A glutamate on a helix of bacterial holo-[acyl-carrier-protein] synthase presented its negative charge to the starting nanobody, flanked by an aspartate, an isoleucine and a threonine. A structure prediction model supplied every structure and every effect on binding described here, and none was measured.

Target sequence: MSTHKIKKPGIMVAGIGVDIVSVQRIRKLSEKWPLHFGNKIFTDAEIEYCTSKTGSAVFQSFAVRFAAKEAFKKALTAAGKNLFLNWKDVWVAHSKDDVPVLQFSNRLKNETAHWRFHVSLSHESTVAVAVVLIETKD

Starting nanobody: EVQLVESGGGLVQAGGSLRLSCAASGSISDSLVMRWYRQAPGKQRELVASIFSGGSTNYVDSVKGRFTISRDNAENTLYLQMNSLKPEDTAVYYCWDNPLKNVDPSYWGQGTQVTVSS

This is the structural model for those sequences.
Amino acid sequence: MSTHKIKKPGIMVAGIGVDIVSVQRIRKLSEKWPLHFGNKIFTDAEIEYCTSKTGSAVFQSFAVRFAAKEAFKKALTAAGKNLFLNWKDVWVAHSKDDVPVLQFSNRLKNETAHWRFHVSLSHESTVAVAVVLIETKD
Amino acid sequence: EVQLVESGGGLVQAGGSLRLSCAASGSISDSLVMRWYRQAPGKQRELVASIFSGGSTNYVDSVKGRFTISRDNAENTLYLQMNSLKPEDTAVYYCWDNPLKNVDPSYWGQGTQVTVSS
């Protein structure tokens, strides 16, 4: 057995959050209240992305973005931050490699500057899930 | 079912202008986003412009500063003002509506031909 000292970088998990969302619930809210639900929660960029899909994929894409916003709030709470968040202060975008990433409004810039955020999304016809992990930047 | 009817296309010389209209058979006041697309012969349909219910707009780079998307909810009509037209703008133009009110959240119009001669 090796007894070598393992030196990790100074990166630690500061918080993690998960949220599960019913796709049908999102569909019903979007259909009943498209302006009040859609405009209040989602950025124009998110709306553009989700409405470029067809059929049930539209609502799956909205549901998982809703879950990501909720998972982000839960991750912040786990990291000891109890911030007032507007729905549009955090959103899912894509990196150059088409990997989902979180982006933030200028309002959150100072609150998020010392952390690294990771998001993972998954959805199927009935449920959407998002996980947000917060790391220290060291 | 909601129908979208495009009009205002035609033949125009380069540098000219056209205004496209898209008349909806039902209310567009609840539409979260409406768009214009175009399809040139032998090419895929491409996004030209989007207008969101809050009034913000997006354009593909090739038309920025030349095209203006607008909507009139009272008239149930979407518009595309096209100025400084180029031969590269030649295409069938389609309007698109996603009201999110129905089982099928998106609708396509029939298209209107725009031809820009050099």
């Amino acid at each position: 057995m090796s007894t070598h000292k393992i030196k990790k970088p100074g990166i630690m998990v500061a918080g993690i959050g998960v949220d599960i969302v019913s796709v049908q619930r999102i569909r019903k809210l979007s259909e009943k209240w498209p302006l009040h639900f859609g405009n209040k929660i989602f950025t124009d960029a998110e709306i553009e992305y989700c409405t470029s899909k067809t059929g049930s994929a539209v609502f799956q894409s909205f549901a998982v973005r809703f879950a990501a916003k909720e998972a982000f709030k839960k991750a912040l709470t786990a990291a000891g931050k109890n911030l007032f968040l507007n729905w549009k202060d955090v959103w899912v975008a894509h990196s150059k490699d088409d990997v989902p990433v979180l982006q933030f409004s200028n309002r959150l810039k100072n609150e998020t500057a010392h952390w690294r955020f990771h998001v993972s999304l998954s959805h199927e016809s009935t449920v959407a899930v998002a996980v947000v992990l917060i790391e220290t930047k060291d | 079912e909601v129908q979208l009817v495009e009009s205002g296309g035609g033949l125009v010389q380069a540098g000219g202008s056209l205004r496209l209209s898209c008349a909806a058979s039902g209310s567009i006041s609840d539409s979260l986003v409406m768009r214009w697309y175009r399809q040139a012969p032998g090419k895929q349909r491409e996004l030209v412009a989007s207008i969101f219910s809050g009034g913000s707009t997006n354009y593909v780079d090739s038309v920025k500063g030349r095209f203006t998307i607008s909507r009139d909810n009272a008239e149930n009509t979407l518009y595309l003002q096209m100025n400084s037209l180029k031969p590269e703008d030649t295409a069938v133009y389609y309007c698109w509506d996603n009201p999110l009110k129905n089982v099928d959240p998106s609708y396509w119009g029939q298209g209107t031909q725009v031809t820009v001669s050099s």

Residues are numbered sequentially along each chain, not by an antibody scheme. That glutamate was the target's Glu48, which formed a salt bridge with binder Arg35 in CDR1, the first binding loop. CDR2 lay against the same helix, while CDR3 reached toward the target's Arg27, Glu31 and Phe59. Each step edited the best design so far, called the template, and was compared with it.

## Step 1: position 56

Threonine in place of the binder's Ser56, in CDR2, was expected to hurt binding. Both side chains hydrogen-bonded to target Asp44, so the added methyl group brought no new interaction there. Elsewhere, binder Leu32 gained contact with target Pro34 and binder Pro105 left target Phe59. These small differences did not clearly explain the result, and serine stayed.

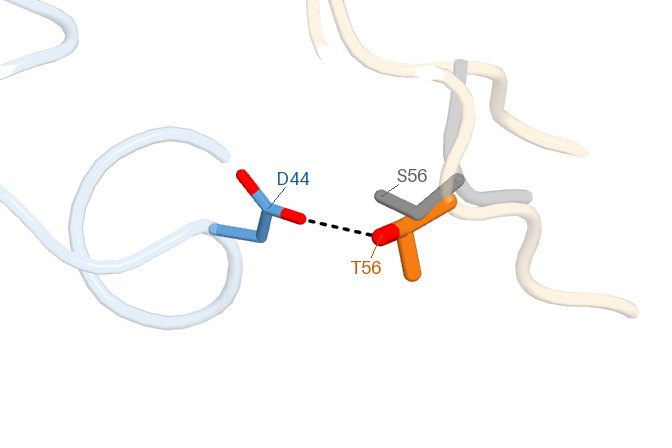
Threonine in place of binder Ser56 beside target Asp44, with the old side chain gray, the new one orange and target residues blue. In every panel, a dashed line is a polar contact in that particular model; a bond that most other predictions lack is treated as absent in the text.

## Step 2: positions 52 and 101

Tryptophan in place of Phe52 (CDR2), with valine in place of Lys101 (CDR3), was expected to hurt greatly. In the template, Phe52 lay across the target's Asp44, Ile47 and Glu48, and Lys101 rested on its Pro34. The variant could not be placed reliably. The larger ring may have fitted poorly, but either edit could have been responsible.

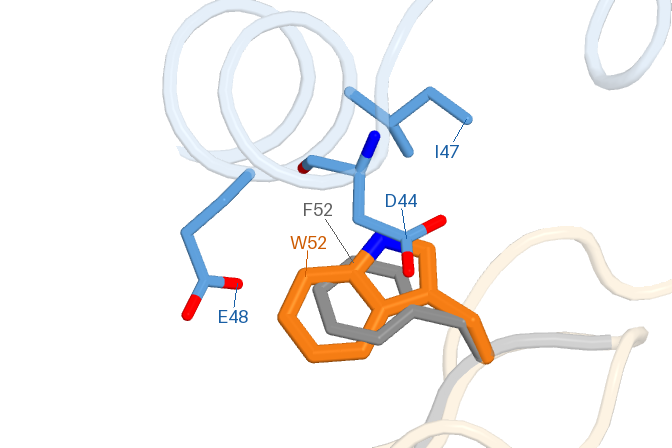
Tryptophan in place of binder Phe52, laid onto the earlier pose beside target Asp44, Ile47 and Glu48.

## Step 3: positions 30 and 53

Isoleucine in place of Asp30 (CDR1) and phenylalanine in place of Ser53 (CDR2) were together expected to hurt severely. Asp30 had contacted target Pro34, while Ser53 only grazed target Leu35 and Asn39. Both edits swapped a polar side chain for a hydrophobic one, and no dependable binding geometry emerged to show which was poorly tolerated.

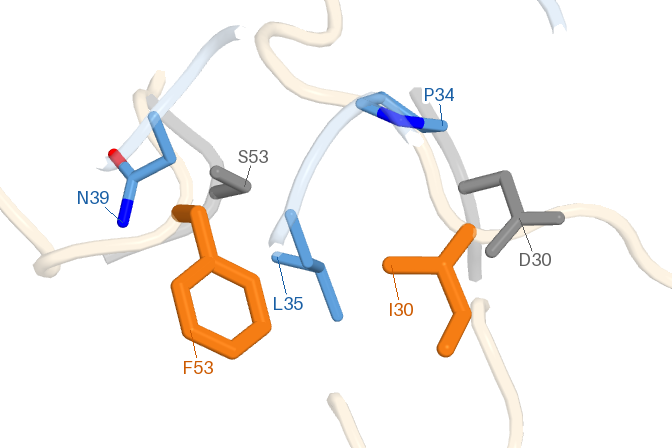
Isoleucine in place of binder Asp30 and phenylalanine in place of Ser53, near target Pro34, Leu35 and Asn39.

## Step 4: positions 30 and 105

With asparagine in place of Asp30 and valine in place of Pro105 (CDR3), predicted binding was about unchanged. Asn30 only brushed the target's Pro34 and Leu35, and Val105 lost the proline's contact with target Phe59. Binder Leu100 and Val103 also gave up contacts, but Val103 and Asp104 moved onto Phe59, and Asp104 paired with target Arg27. Gains and losses apparently balanced, and the template was retained.

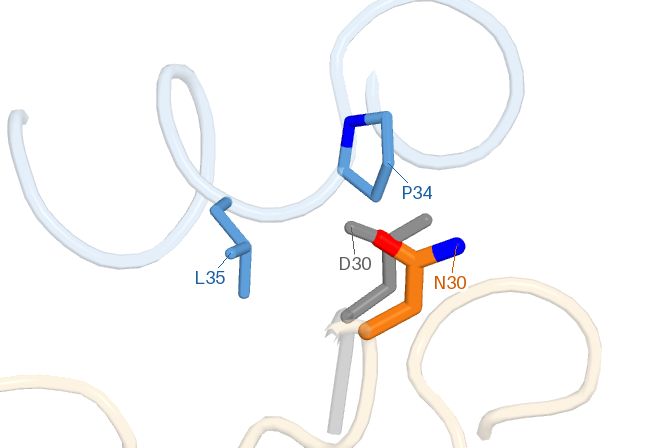
Asparagine in place of binder Asp30, near target Pro34 and Leu35.

## Step 5: positions 50 and 52

Threonine in place of Ser50 and lysine in place of Phe52, both in CDR2, were expected to hurt badly. Ser50 had hydrogen-bonded to target Glu48, next to the Phe52 ring. Threonine preserved a hydroxyl and lysine offered a charge complementary to the target's Asp44 and Glu48, yet the modelled complex became unreliable.

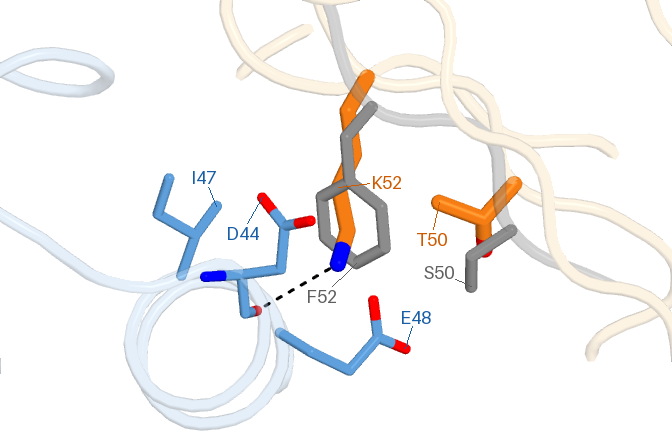
Threonine in place of binder Ser50 and lysine in place of Phe52, with target Asp44, Ile47 and Glu48.

## Step 6: positions 100 and 103

Glutamine in place of Leu100 and alanine in place of Val103, both in CDR3, were expected to make little difference. Leu100 had packed against the target's Phe59 and Phe62 and made a backbone hydrogen bond with its Glu31, whereas glutamine only skimmed that surface. Ala103 lost the backbone bond to target Arg27. These contacts therefore seemed to contribute little in this pose. Neither edit was kept.

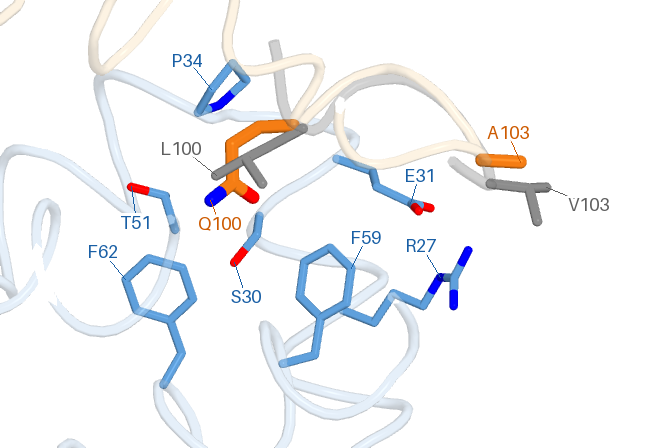
Glutamine in place of binder Leu100 and alanine in place of Val103, near target Arg27, Glu31, Phe59 and Phe62.

## Step 7: positions 52 and 98

Lysine in place of Phe52, now with histidine in place of Asn98 (CDR3), was expected to hurt greatly. Asn98 had rested against target Thr51, one helical turn beyond the Ile47 that Phe52 covered. The variant had no trustworthy pose. Its shared lysine with step 5 cast suspicion on that edit without isolating it.

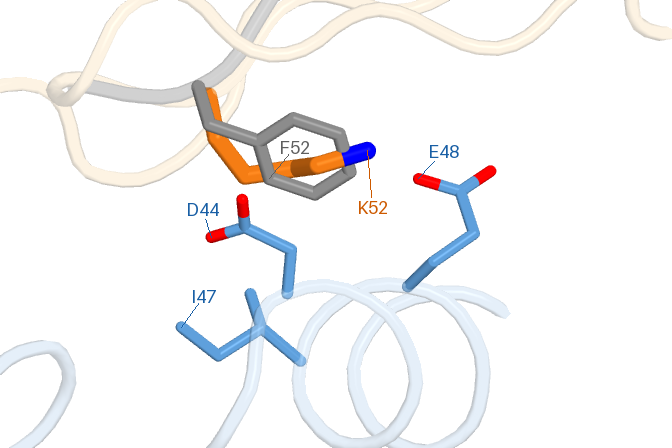
Lysine in place of binder Phe52, beside target Asp44, Ile47 and Glu48.

## Step 8: positions 50, 52 and 98

Phenylalanine in place of Ser50, tyrosine in place of Phe52 and aspartate in place of Asn98 were expected to hurt severely as a set. They removed a hydroxyl that bonded to target Glu48, enlarged the neighboring ring and added negative charge where the binder met target Thr51. Crowding or repulsion was plausible, but the placement was too uncertain to tell.

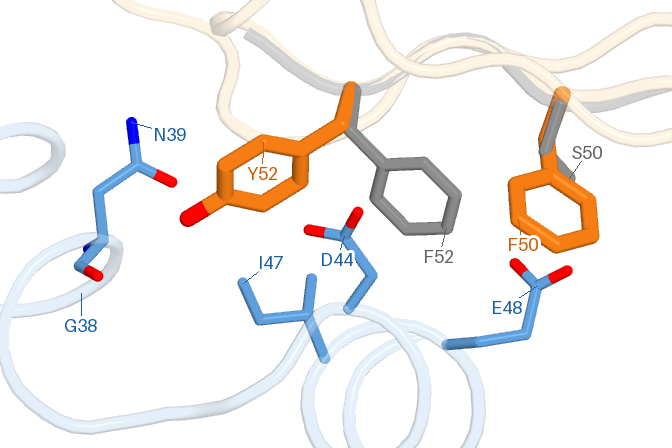
Phenylalanine in place of binder Ser50 and tyrosine in place of Phe52, laid onto the earlier pose near target Asp44, Ile47 and Glu48.

## Step 9: positions 35 and 52

Tyrosine in place of Arg35 and leucine in place of Phe52 were expected to hurt a great deal. Arg35 had hydrogen-bonded to target Thr51 and the nearby backbone, besides pairing with target Glu48. Tyrosine could not supply its charge, and leucine lacked the flat face of phenylalanine. Either loss might explain why no convincing complex was predicted.

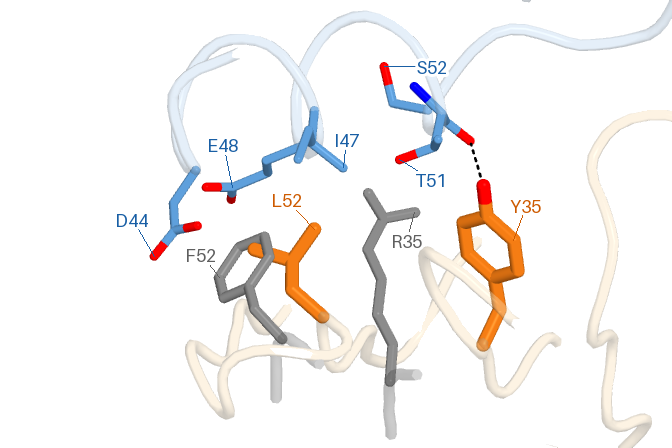
Tyrosine in place of binder Arg35 and leucine in place of Phe52, near target Asp44, Ile47, Glu48 and Thr51.

## Step 10: positions 32, 53 and 101

Phenylalanine in place of Leu32 (CDR1), glycine in place of Ser53 and threonine in place of Lys101 were expected to hurt greatly. Leu32 had nestled against the target's Gly38, Asn39 and Ile47, where a rigid ring may have lacked room. However, the other edits also altered residues touching the target, and the pose was too doubtful to separate them. The starting design remained the template.

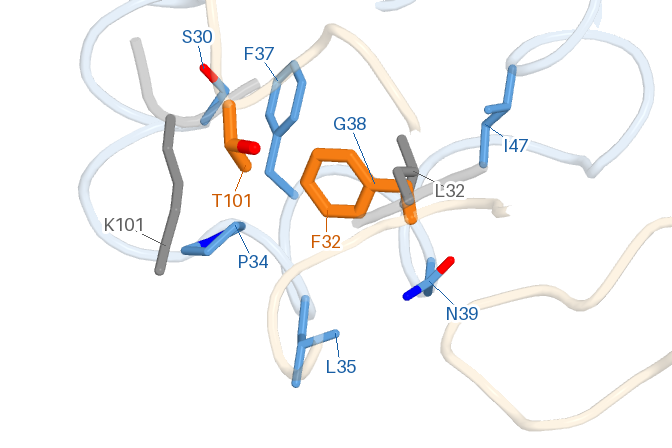
Phenylalanine in place of binder Leu32 and threonine in place of Lys101, near target Pro34, Gly38, Asn39 and Ile47.

## Step 11: positions 30, 35 and 100

Glycine in place of Asp30, lysine in place of Arg35 and isoleucine in place of Leu100 were expected to help, and all three entered the template. Lys35 kept the salt bridge to target Glu48 and the hydrogen bond to Thr51, but not arginine's backbone bonds. Gly30 hardly reached target Pro34, and Ile100 had no consistent contact.

The pose shifted, bringing binder Leu32 onto target Pro34, binder Pro99 onto target Val58 and binder Asn102 to the backbone of target Thr51. Binder Asn98, Val103 and Pro105 lost contacts. The gain may have come from this reseating, since the edited residues themselves touched less.

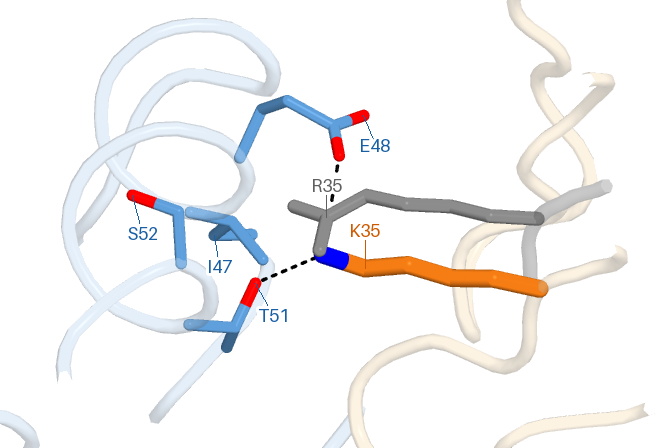
Lysine in place of binder Arg35, with target Ile47, Glu48, Thr51 and Ser52.

## Step 12: position 35

Arginine in place of Lys35, a reversal of one of those edits, was expected to hurt. Arginine kept lysine's interactions and added a hydrogen bond to the backbone of target Glu48, but the pose moved again. Binder Ile100 reached the target's Ser30 and Phe59, while binder Pro99 and Asn102 lost their holds. Lysine was thus preferred in this template, perhaps because its smaller tip let CDR3 sit more favorably.

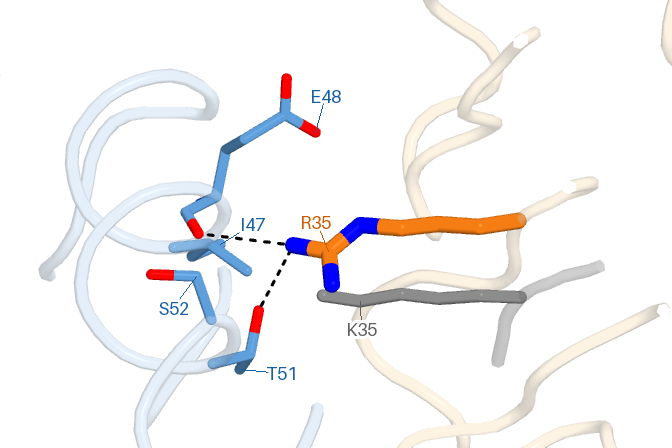
Arginine in place of binder Lys35, with target Ile47, Glu48, Thr51 and Ser52.

## Step 13: positions 52 and 99

Tryptophan in place of Phe52 and isoleucine in place of Pro99 (CDR3) were expected to hurt badly. Phe52 still covered the target's Asp44, Ile47 and Glu48, and Pro99 touched its Val58. As in step 2, the tryptophan variant lacked a credible pose, although removing a loop-stiffening proline could also have mattered.

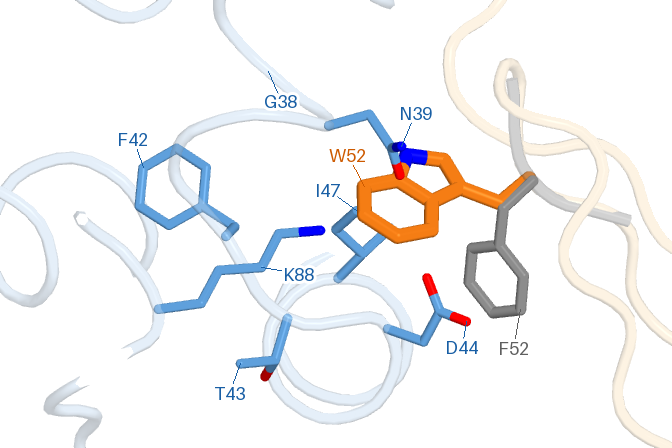
Tryptophan in place of binder Phe52, laid onto the earlier pose near target Asn39, Asp44 and Ile47.

## Step 14: position 98

Phenylalanine in place of Asn98 was expected to help, and was carried forward. The asparagine had no lasting contact in this template, whereas the ring packed against the target's Thr51, Val58, Phe59 and Phe62. Covering this largely hydrophobic patch probably explained the gain. The pose also adjusted: binder Pro99 moved from target Val58 to Pro34, binder Val103 met target Glu31, and binder Asn102 lost its bonds to the target backbone.

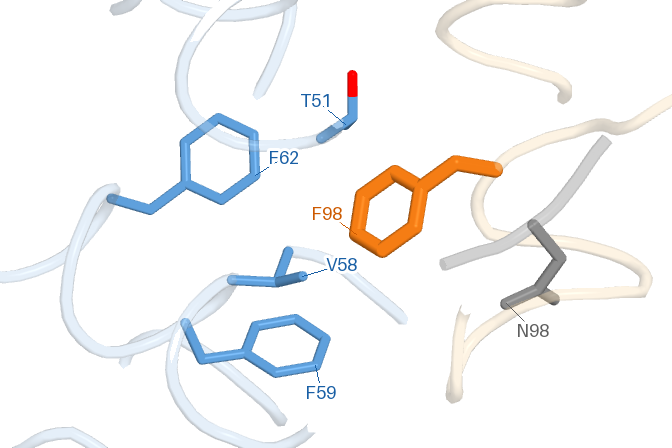
Phenylalanine in place of binder Asn98, with the old binder laid onto the new pose beside target Thr51, Val58, Phe59 and Phe62.

## Step 15: position 52

Arginine in place of Phe52, as the only edit, was expected to hurt greatly. It formed salt bridges with the target's Asp44 and Glu48 and still touched Ile47. However, the ring's packing against Glu48 was gone, and binder Leu32 lost the target's Pro34 and Asn39. Together with the earlier variants, this suggested that phenylalanine's particular shape mattered more than charge complementarity.

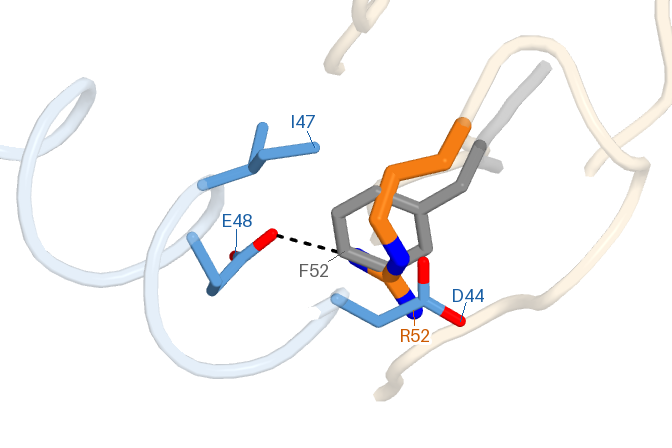
Arginine in place of binder Phe52, with target Asp44, Ile47 and Glu48.

## Step 16: position 31

Alanine in place of the binder's Ser31 (CDR1) was expected to neither help nor hurt appreciably. Both residues only grazed target Leu35, so the hydroxyl seemed dispensable. Binder Asp104 gained contacts with the target's Arg27 and Gly55 without an evident benefit, and serine stayed.

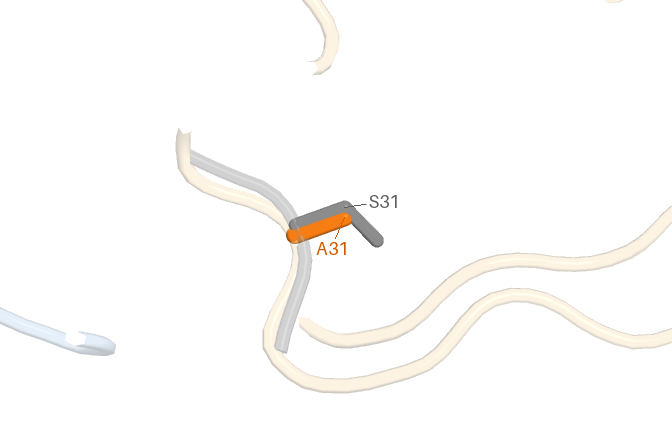
Alanine in place of binder Ser31, with no target residue close enough to be drawn.

## Step 17: positions 30 and 105

Asparagine in place of Gly30 and valine in place of Pro105 were expected to help, and both joined the template. Like glycine, Asn30 only brushed the target's Pro34 and Leu35. Val105 gave up the proline's contacts with target Thr54 and Val58. Meanwhile, binder Val103 left target Glu31, made a backbone hydrogen bond with target Gly55 and packed against Gly55 and Val58, the latter vacated by binder Phe98.

The benefit was probably indirect, through this rearrangement of CDR3, and belonged to the pair. The same two residues had made little difference in step 4, so their value depended on the rest of the design.

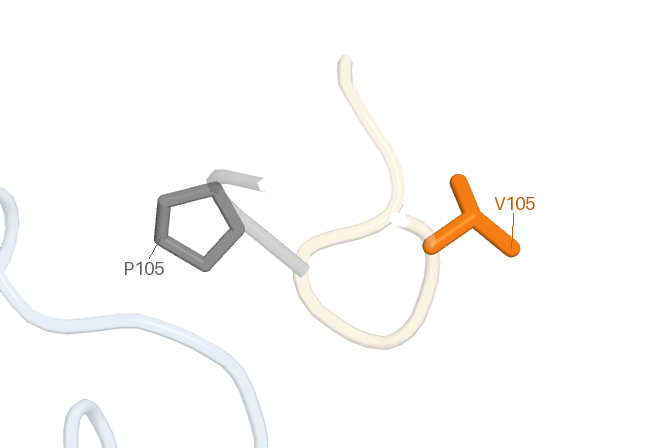
Valine in place of binder Pro105, with the old binder laid onto the new pose and no target residue close enough to be drawn.

## Step 18: positions 29, 32 and 50

Asparagine in place of Ser29 (CDR1), glutamine in place of Leu32 and isoleucine in place of Ser50 were expected to hurt severely. Position 29 stayed marginal, near target Leu35. Gln32 hydrogen-bonded to the backbone of the target's Pro34 and Gly38 but lost leucine's packing on Asn39 and Ile47. Ile50 touched target Glu48 but could not hydrogen-bond to it. Binder Val33, Pro99 and Val103 also lost packing. The reversals of polarity at positions 32 and 50 were the likeliest causes, though neither was isolated.

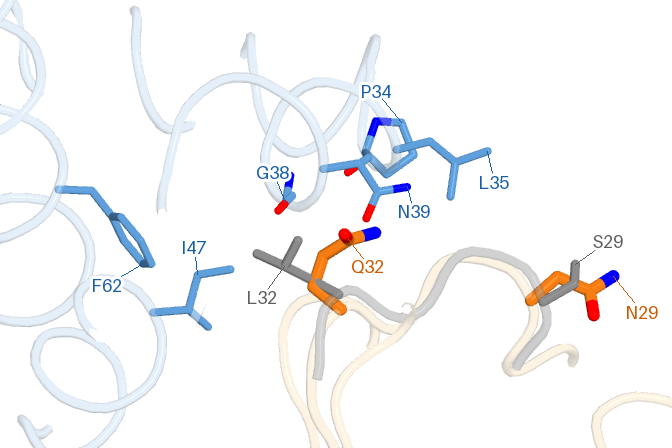
Glutamine in place of binder Leu32 and asparagine in place of Ser29, near target Pro34, Leu35, Gly38, Asn39 and Ile47.

## The resulting design and the target's preferences

The best design came from step 17 and differed from the start at Asn30, Lys35, Phe98, Ile100 and Val105. Its predicted binding was far better, with a confidently modelled interface.

Final nanobody: EVQLVESGGGLVQAGGSLRLSCAASGSISNSLVMKWYRQAPGKQRELVASIFSGGSTNYVDSVKGRFTISRDNAENTLYLQMNSLKPEDTAVYYCWDFPIKNVDVSYWGQGTQVTVSS

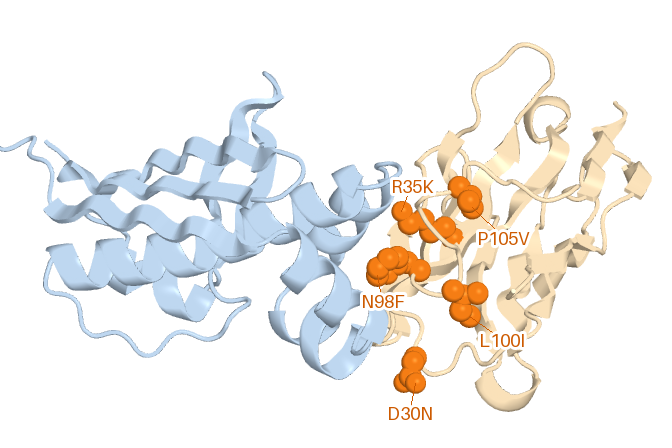
The final complex, with the target pale blue, the binder pale orange and side chains that differ from the start shown as orange spheres.

The predictions favored hydrophobic cover along the target helix carrying Ile47 and Thr51, supplied by binder Leu32, Val33, Phe52 and Trp96. Small hydroxyl side chains bordered it, with binder Ser50, Ser53 and Ser56 hydrogen-bonding to target Glu48, Asn39 and Asp44, respectively. At binder position 35, lysine was favored over arginine, although in the final model it retained only its hydrogen bond to target Thr51.

In CDR3, the predictions favored phenylalanine at position 98, against the target's Thr51 and Phe59. Binder Pro99 rested on target Pro34, binder Val103 lay along the target's Gly55, Val58 and Phe59, and binder Asp104 paired with target Arg27.

The clearest thing to avoid was replacing binder Phe52: every variant lacking it fared far worse in the predictions, though only arginine was tested alone. Threonine at binder position 56 was also disfavored, as were the combinations that altered Leu32 or Ser50. Extra salt bridges and hydrogen bonds did not make up for lost packing in these models.